Side-chain changes in a minibinder against a Thermofilum Roadblock/LAMTOR2 protein

The target was a Roadblock/LAMTOR2 domain-containing protein from Thermofilum.

Target sequence: MSAPEIVEEFVVDADSLREKLMKMGVNSIVIAKNDEIKYKYPRDFNAEELVYKVKTLLYLLGQENQSFFVKPSNEVIFVFRADDALVIFAGDLDEKFEEEYSFVARLFLSEIA

Starting minibinder sequence: MKKEILKLFKKREVFFILMEEAKKIRKKGKKGKQRISKTYDGVKVLFAYLNDDGNSVSFNLKKGDKYYRLTFFFNDENKVIRARFEKLN

Backbone model:
Amino acid sequence: MSAPEIVEEFVVDADSLREKLMKMGVNSIVIAKNDEIKYKYPRDFNAEELVYKVKTLLYLLGQENQSFFVKPSNEVIFVFRADDALVIFAGDLDEKFEEEYSFVARLFLSEIA
Amino acid sequence: MKKEILKLFKKREVFFILMEEAKKIRKKGKKGKQRISKTYDGVKVLFAYLNDDGNSVSFNLKKGDKYYRLTFFFNDENKVIRARFEKLN
């Protein structure tokens, strides 16, 4: 009888999740909950402006999806929303990674909340 | 992380469901196996338990003739800080 084999192990903390996202093309991260910025990266980032833009787009476009991409310019923005929270990734994103971005967004939100 | 766990769970929702259950089990602090008997996408959750250190919760899983264990590790604020996925056979 063989011993248990570790197949996968990962750390669930903000720094580790941020590093993974940066390797996937994410340059900026914002997490807002109850109209408060709970996390932002980089630290000097104007997260409030990005949240305002995303909320405005959601209102104007009537987007119903839990997650989606927006391409306002050369940067791609990934938006994940749940209840009263928004998780926003911006950068050189690859839309083929939507499932992984969504998974990490949920982990990030769970860590912060 | 995504390939091995995603291969087992076609819908990632189950991973998060188990994470929330783990938080409840740890918060209650009850020792011993807790039978769950739920199946998600062909993966049966057999039972869960709070490990002896009081800082991790494990779920024993079955898919076909394969057995797995998913463990969530906690800090002092009842937040998950690490997850481990193991093959048992």

All structures and outcomes described here were computed, and none was confirmed by experiment.

1. The first mutant combined E4Y in the binder's helix 1, E13K in helix 2 and K44E in strand 2. It ranked about level with the starting design, which remained the reference, the best design so far and the basis for the next mutant. Tyrosine lay against target V7 as glutamate had. Reversing the charge at position 13 removed a salt bridge to target R106, while position 44 had no lasting contact in either form. The bridge therefore seemed dispensable, unless another change masked its loss.

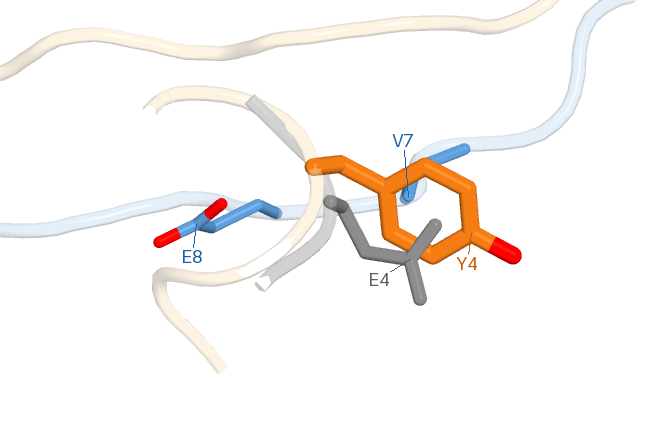
Binder change E4Y beside target V7 and E8, with the old side chain in gray, the new one in orange and target residues in blue. The close-ups each come from a single predicted structure, whose polar contacts are dashed; the text counts only contacts that most of the models share.

2. F16A, in helix 2, was predicted to bind more weakly and was not kept. The phenylalanine had rested against F103, R106 and L107 on a target helix. With alanine, the binder could not be placed reliably on the target. A methyl group covers far less surface than a ring, so the likely cost was the loss of packing over this largely nonpolar patch.

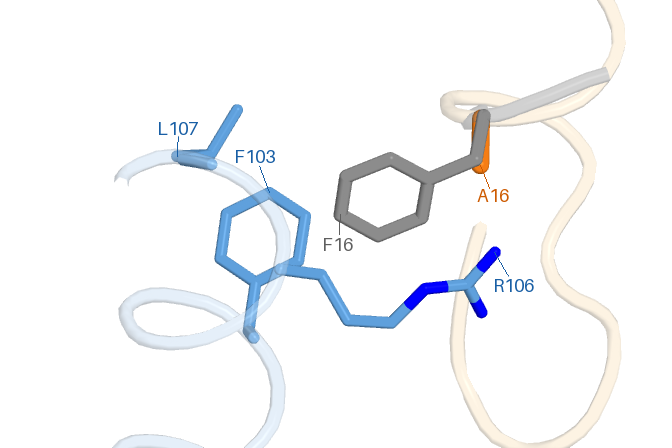
F16A with target F103, R106 and L107, the mutant superimposed on the earlier design's pose.

3. R12Q, also in helix 2, scored about the same as the reference and was not adopted. Arginine had touched target E99 and F103 and hydrogen-bonded to the E99 backbone. Glutamine bonded to the backbone of both residues and stayed against F103. Elsewhere, binder L6 reached target E100, but binder I5 lost its backbone hydrogen bond to target E8, so gains and losses may have cancelled.

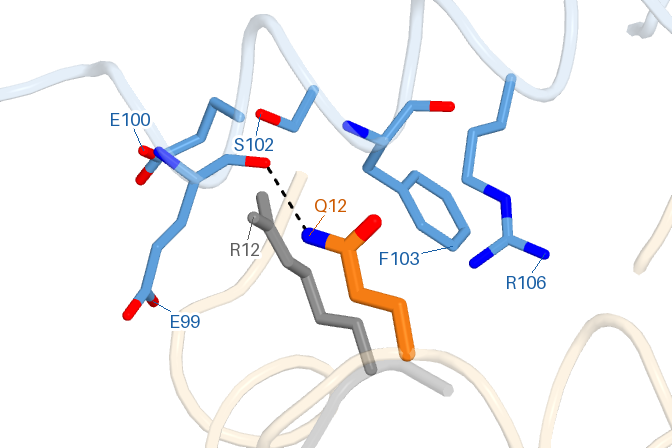
R12Q among target E99, E100, S102, F103 and R106.

4. K2F, in the binder's N-terminal loop, ranked higher and became the reference. Lysine had made no stable contact. Phenylalanine settled against target F10, K20, F103 and V104, and its backbone hydrogen-bonded to target E8. Its neighbors gained too: binder K3 bonded to target E8, I5 met target F103, and L6 met target E99. The ring probably anchored the start of the chain by burying itself between the target's strand and helices.

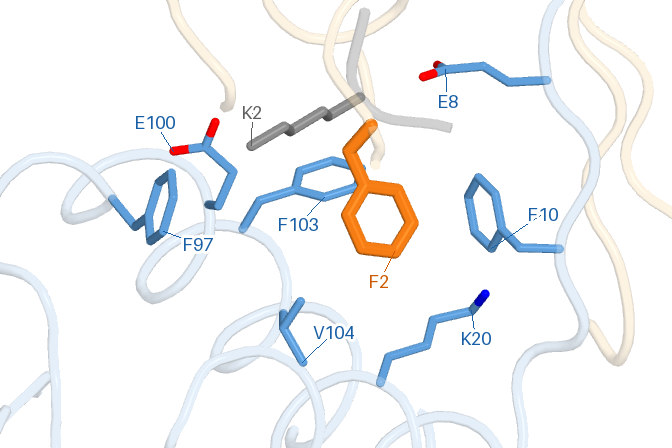
K2F and its target surroundings, including E8, F10, K20, F103 and V104.

5. F15M, in helix 2, was predicted to be severely damaging and was discarded. Binder F15 had contacted the rings of target F10 and F103, and the methionine mutant gave no trustworthy bound arrangement. Since methionine is also nonpolar, hydrophobicity alone appeared insufficient here. The flat, rigid ring may have been needed to fit these aromatic partners.

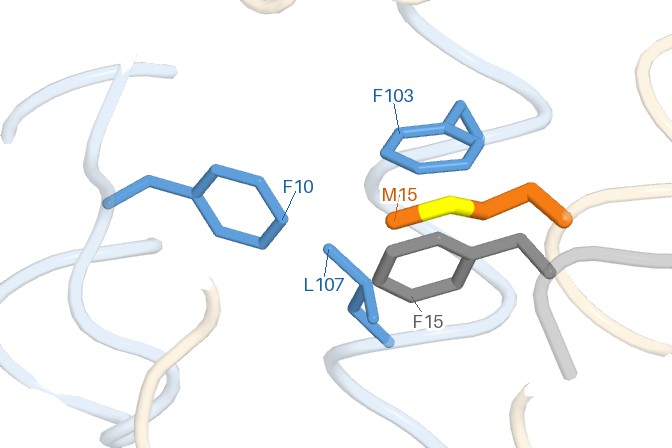
F15M near target F10, F103 and L107.

6. E13Q in helix 2, together with R82L and K87R in strand 5, left the ranking essentially unchanged, and the reference stayed. Binder Q13 lost the salt bridge to target R106, and L82 lost the one to target E9 while still touching that residue. Binder R87 kept its backbone pairing with target E5 and added a salt bridge to it. Either the new bridge offset the losses or none of these charge pairs mattered much.

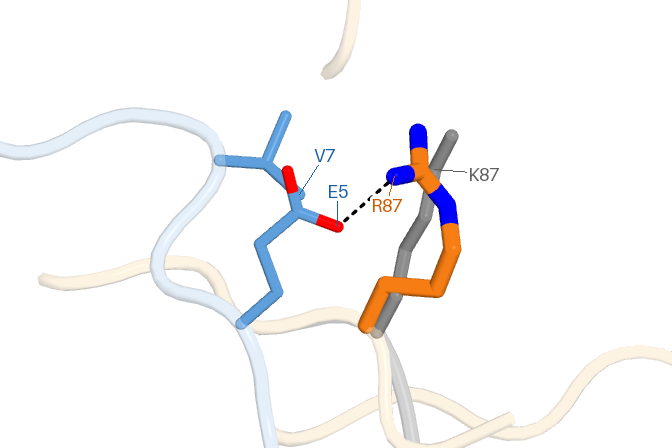
K87R alongside target E5 and V7.

7. F2Y, in the N-terminal loop, scored below the reference, so phenylalanine was retained. Tyrosine preserved the backbone bond to target E8 and the contacts with target F10, F103 and V104, but not the one with K20. Binder I5 also stopped packing against target E8, as did binder R12 against target F103. The added hydroxyl, which is costly to bury without a partner, may have shifted the ring in its mostly nonpolar site.

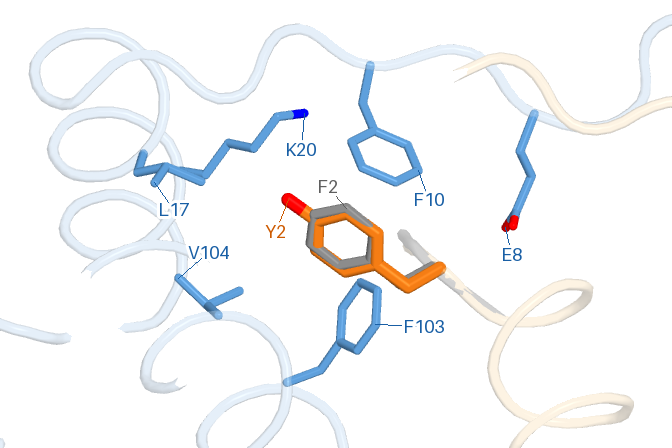
F2Y with target E8, F10, L17, K20, F103 and V104.

8. I5F, in helix 1, was computed to be unfavorable and was dropped. Isoleucine had fitted against target E8, F10 and F103, whereas phenylalanine held only the backbone hydrogen bond to E8. Binder F2, L6 and K87 also lost their respective contacts with target K20, E99 and V7. The spread of these losses suggested that the ring was too large for the space and displaced its surroundings.

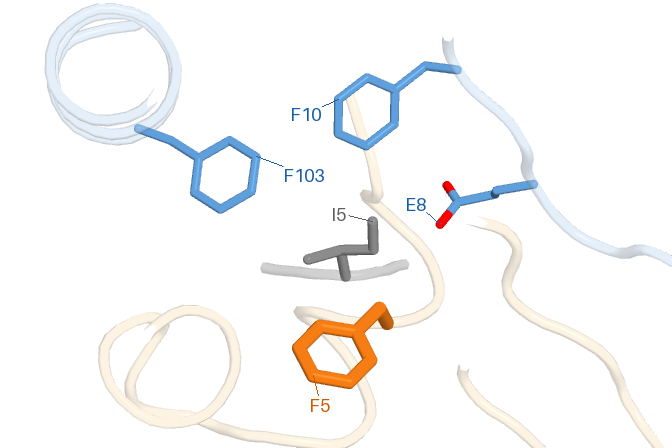
I5F facing target E8, F10 and F103.

9. I5W, at the same helix 1 position, ranked lower, and isoleucine stayed. Tryptophan kept the backbone bond to target E8 and reached F103, but missed F10. Binder F2 came away from target K20 and V104, with binder M1 now touching V104, and L6 left target E99. Both aromatic replacements had thus disturbed F2, consistent with a site better suited to a compact aliphatic side chain.

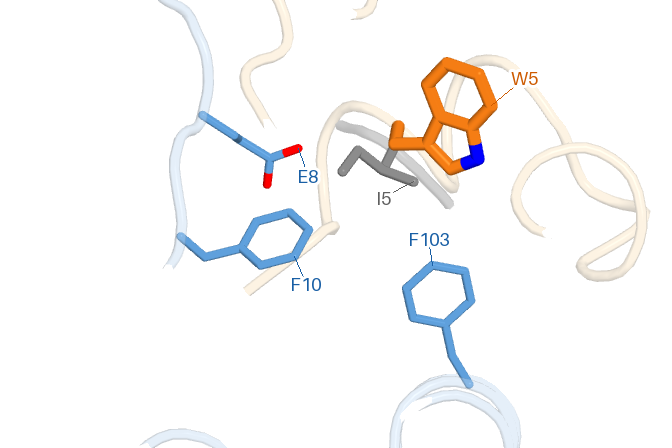
I5W facing target E8, F10 and F103.

10. With A83V in strand 5, the binder was predicted to bind more tightly, and this mutant became the reference. Like alanine, valine paired its backbone with target F10 and lay against that residue. No new contact explained the gain; in fact, packing was lost between binder I5 and target E8 and between binder F15 and target F10. Valine may have covered the ring more fully or, being β-branched, steadied the strand that paired with the target.

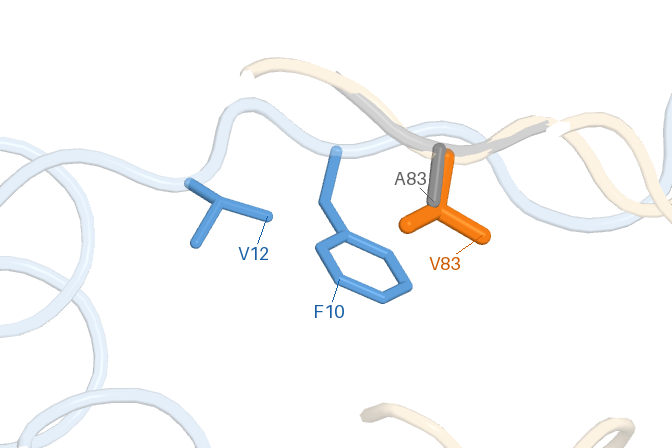
A83V next to target F10 and V12.

11. The strand 5 changes I81F, R82M and K87F were together predicted to be tolerated, with no clear gain, and were not carried forward. Positions 81 and 87 kept their backbone pairing with target V12 and E5, respectively, and F87 still touched target V7. Binder M82 stayed against target E9 without the salt bridge. Strand pairing uses main-chain atoms, which probably explained why such different side chains were accepted.

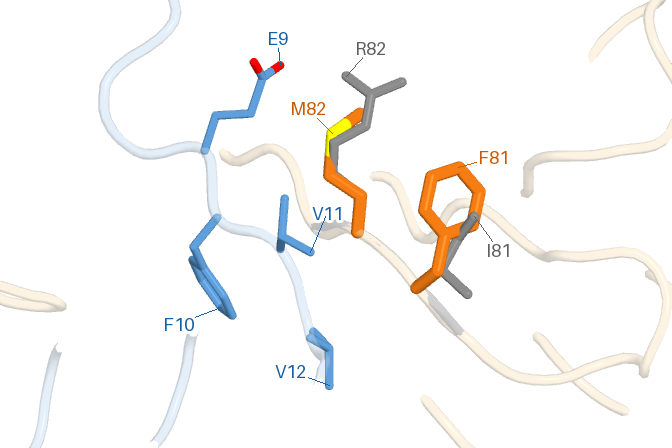
R82M and I81F along target E9, F10, V11 and V12.

12. R12Q in helix 2, now made in a binder carrying K2F and A83V, scored above the reference and replaced it. In this background arginine had formed a salt bridge with target E99 and touched F103. Glutamine hydrogen-bonded to the backbone of both, and also bonded to and lay against target S102 and R106. Binder I5 regained its packing with target E8, and E13 added packing with target R106. The shorter amide, both a donor and an acceptor, seemed to fit this helical surface well. Since the same change had been neutral in mutant 3, its value apparently depended on the rest of the binder.

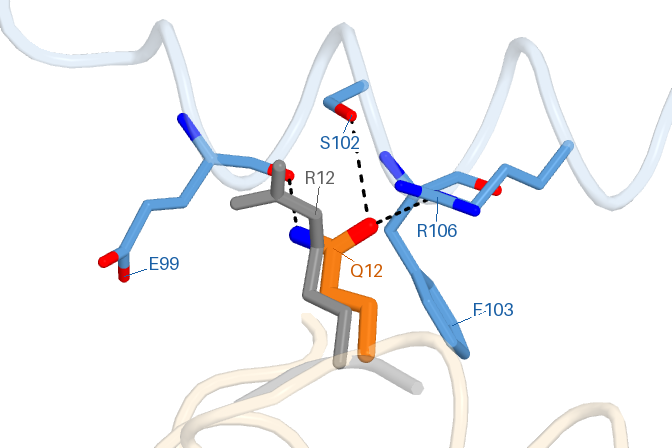
R12Q with target E99, S102, F103 and R106.

13. V80K, in the loop before strand 5, ranked neither clearly higher nor lower and was left out. Valine had only grazed target V12 and E111. The longer lysine reached target V11 and D13, and binder R82 also met V11, but binder K79 lost its hydrogen bond to the backbone of target E111. The loop seemed to have traded one set of contacts for another of similar worth.

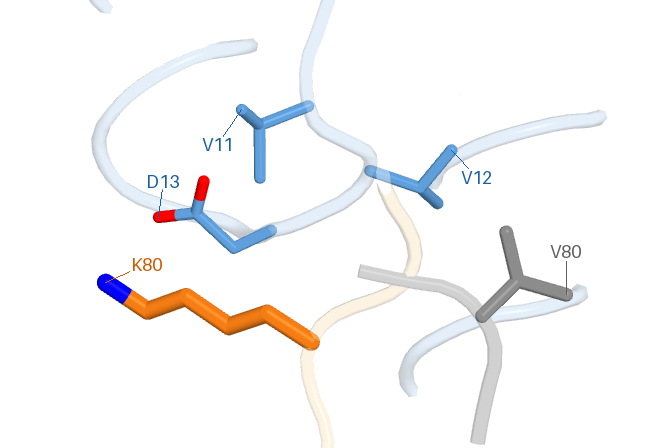
V80K near target V11, V12 and D13, with the old binder superimposed on the new pose.

14. R84I, in strand 5, was computed to be neutral, so the reference kept arginine. Isoleucine maintained the contacts with target I6 and E9 but could not form the salt bridge to E9, and binder R82 lost its packing against that glutamate. Covering the target strand appeared to be enough at position 84, with or without a positive charge.

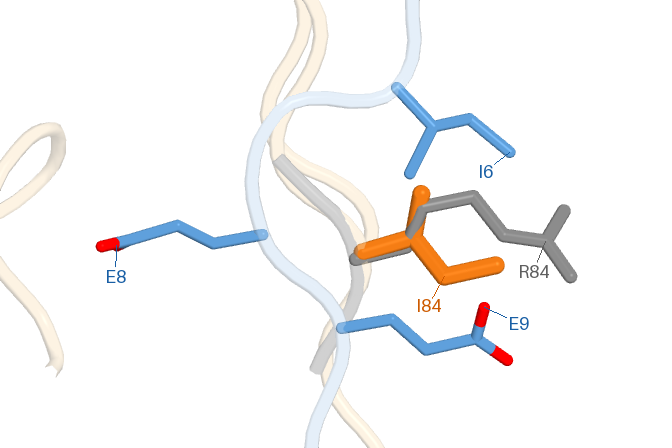
R84I opposite target I6, E8 and E9.

15. K79L in the loop before strand 5, with F85L and E86Q in the strand itself, was predicted to be advantageous, and all three entered the reference. Binder L79 gave up the hydrogen bond to the backbone of target E111. L85 preserved the pairing with target V7 and E8, and Q86 added target P4 to its contacts with E5 and I6. In helix 2, binder M19 now touched target E111 and K23 formed a salt bridge with it, although the like charge of binder E20 also came close. Packing was lost between binder I5 and target F10 and between binder Q12 and target R106. Removing a negative charge beside target E5 may have helped, but no single change could be given the credit.

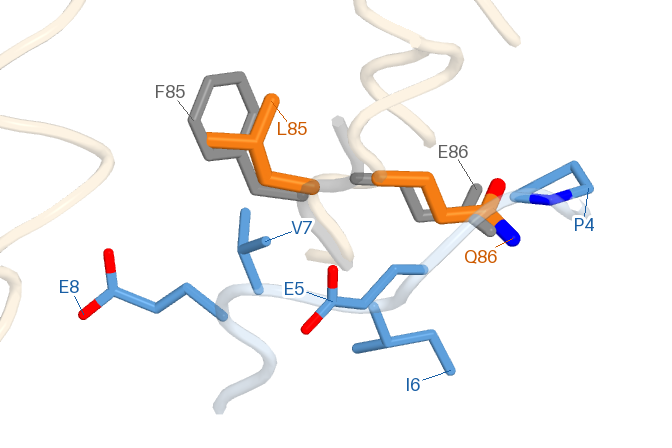
F85L and E86Q along target P4, E5, I6, V7 and E8.

16. Q86L, in strand 5, scored on a par with the reference and was not taken up. Leucine touched only target I6, where glutamine had also reached P4 and E5. Those additional contacts therefore seemed to contribute little, and both a polar and a nonpolar uncharged side chain could serve here.

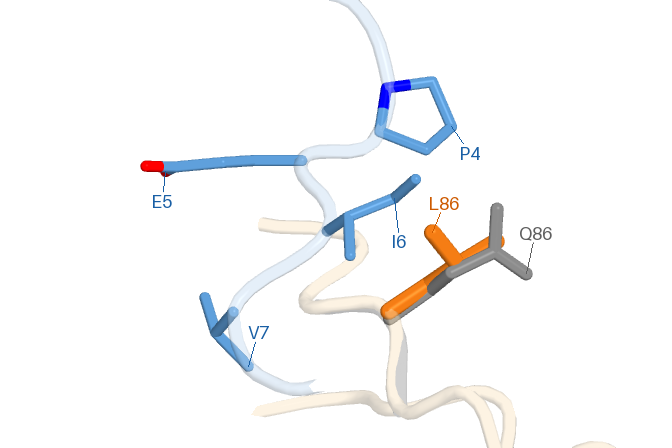
Q86L beside target P4, E5, I6 and V7.

17. R82M, made alone in strand 5, was predicted to bind about as tightly as the reference, which stayed in place. Methionine remained against target E9 but lost the salt bridge. This agreed with mutants 6 and 11, where position 82 had changed along with others. Surface salt bridges often add little, because water already solvates both charges well, and that may have applied here.

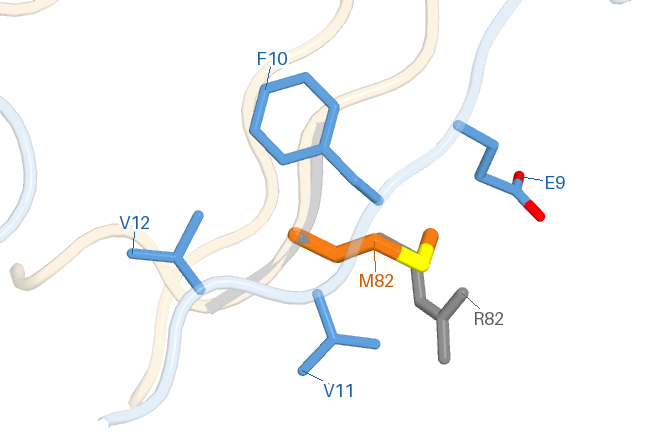
R82M across from target E9, F10, V11 and V12.

18. Q12K, in helix 2, ranked far lower and was rejected. Lysine formed a salt bridge with target E99 and touched S102, but lost glutamine's hydrogen bonds to E99, S102, F103 and R106, along with its packing against F103. Binder I5, E13 and M19 also lost their packing with target E8, R106 and E111, respectively. The lysine side chain cannot accept hydrogen bonds, and its charge may have been unwelcome near target R106. As with arginine in the comparison with mutant 12, a bridge to E99 seemed a poor substitute for the amide's network.

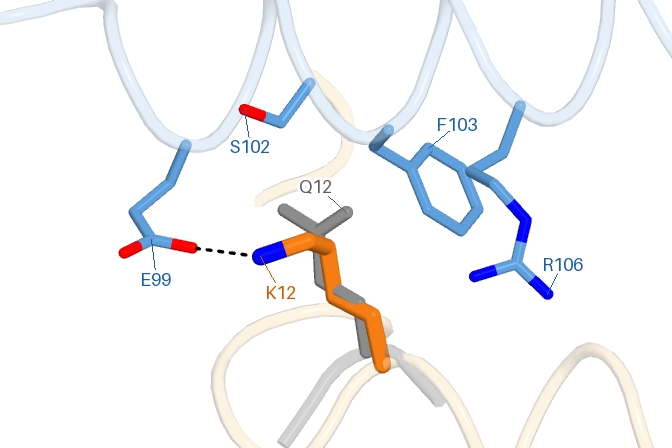
Q12K among target E99, S102, F103 and R106.

19. R69E, in strand 4, made no appreciable difference to the ranking and was not retained. Arginine had only brushed target P4, and glutamate made no persistent contact. The position probably lay too far toward the edge of the interface for its charge to matter.

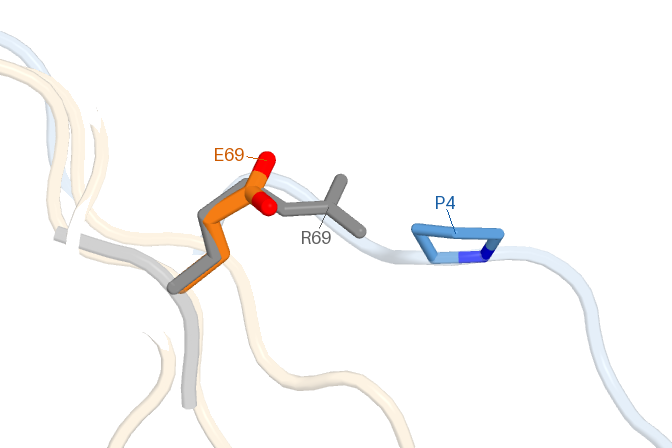
R69E with target P4.

The best design overall was mutant 15, which carried K2F, R12Q, K79L, A83V, F85L and E86Q relative to the start. It ranked far higher than the starting design, and its interface was predicted with confidence.

Final sequence: MFKEILKLFKKQEVFFILMEEAKKIRKKGKKGKQRISKTYDGVKVLFAYLNDDGNSVSFNLKKGDKYYRLTFFFNDENLVIRVRLQKLN

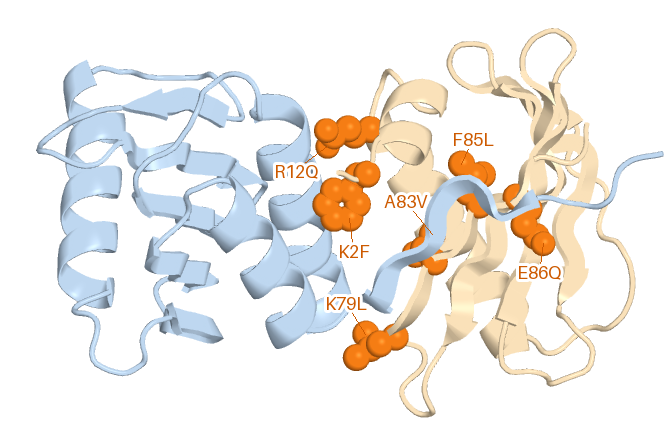
The whole final complex, with the target in pale blue, the binder in pale orange and the side chains that differ from the start as orange spheres.

The predictions favored a binder that paired a strand with the target's strand from E5 to V12 and covered the neighboring nonpolar surface around target F10 and F103. Binder positions 81, 83, 85 and 87 supplied the backbone pairing. Valine was preferred to alanine at 83, while the other strand positions tested accepted varied side chains. L79, L85 and Q86 were favored as a group, with their separate contributions unresolved.

Side-chain identity mattered most in the binder's N-terminal loop and helices. The preferred residues were phenylalanine at 2, against target F10, K20, F103 and V104; a compact isoleucine at 5; and phenylalanine at both 15 and 16, around target F103. Once F2 and V83 were present, position 12 did best as a neutral glutamine, hydrogen-bonded to the target helix from E99 to R106.

The changes to avoid, according to the predictions, were a hydroxyl on the ring at binder position 2, aromatic bulk at 5, loss of the ring at 15 or 16, and a positive charge at 12, especially lysine. Salt bridges from binder positions 13, 82 and 84 appeared optional, so close nonpolar fit and well-placed hydrogen bonds seemed to count for more than charge pairing on this target.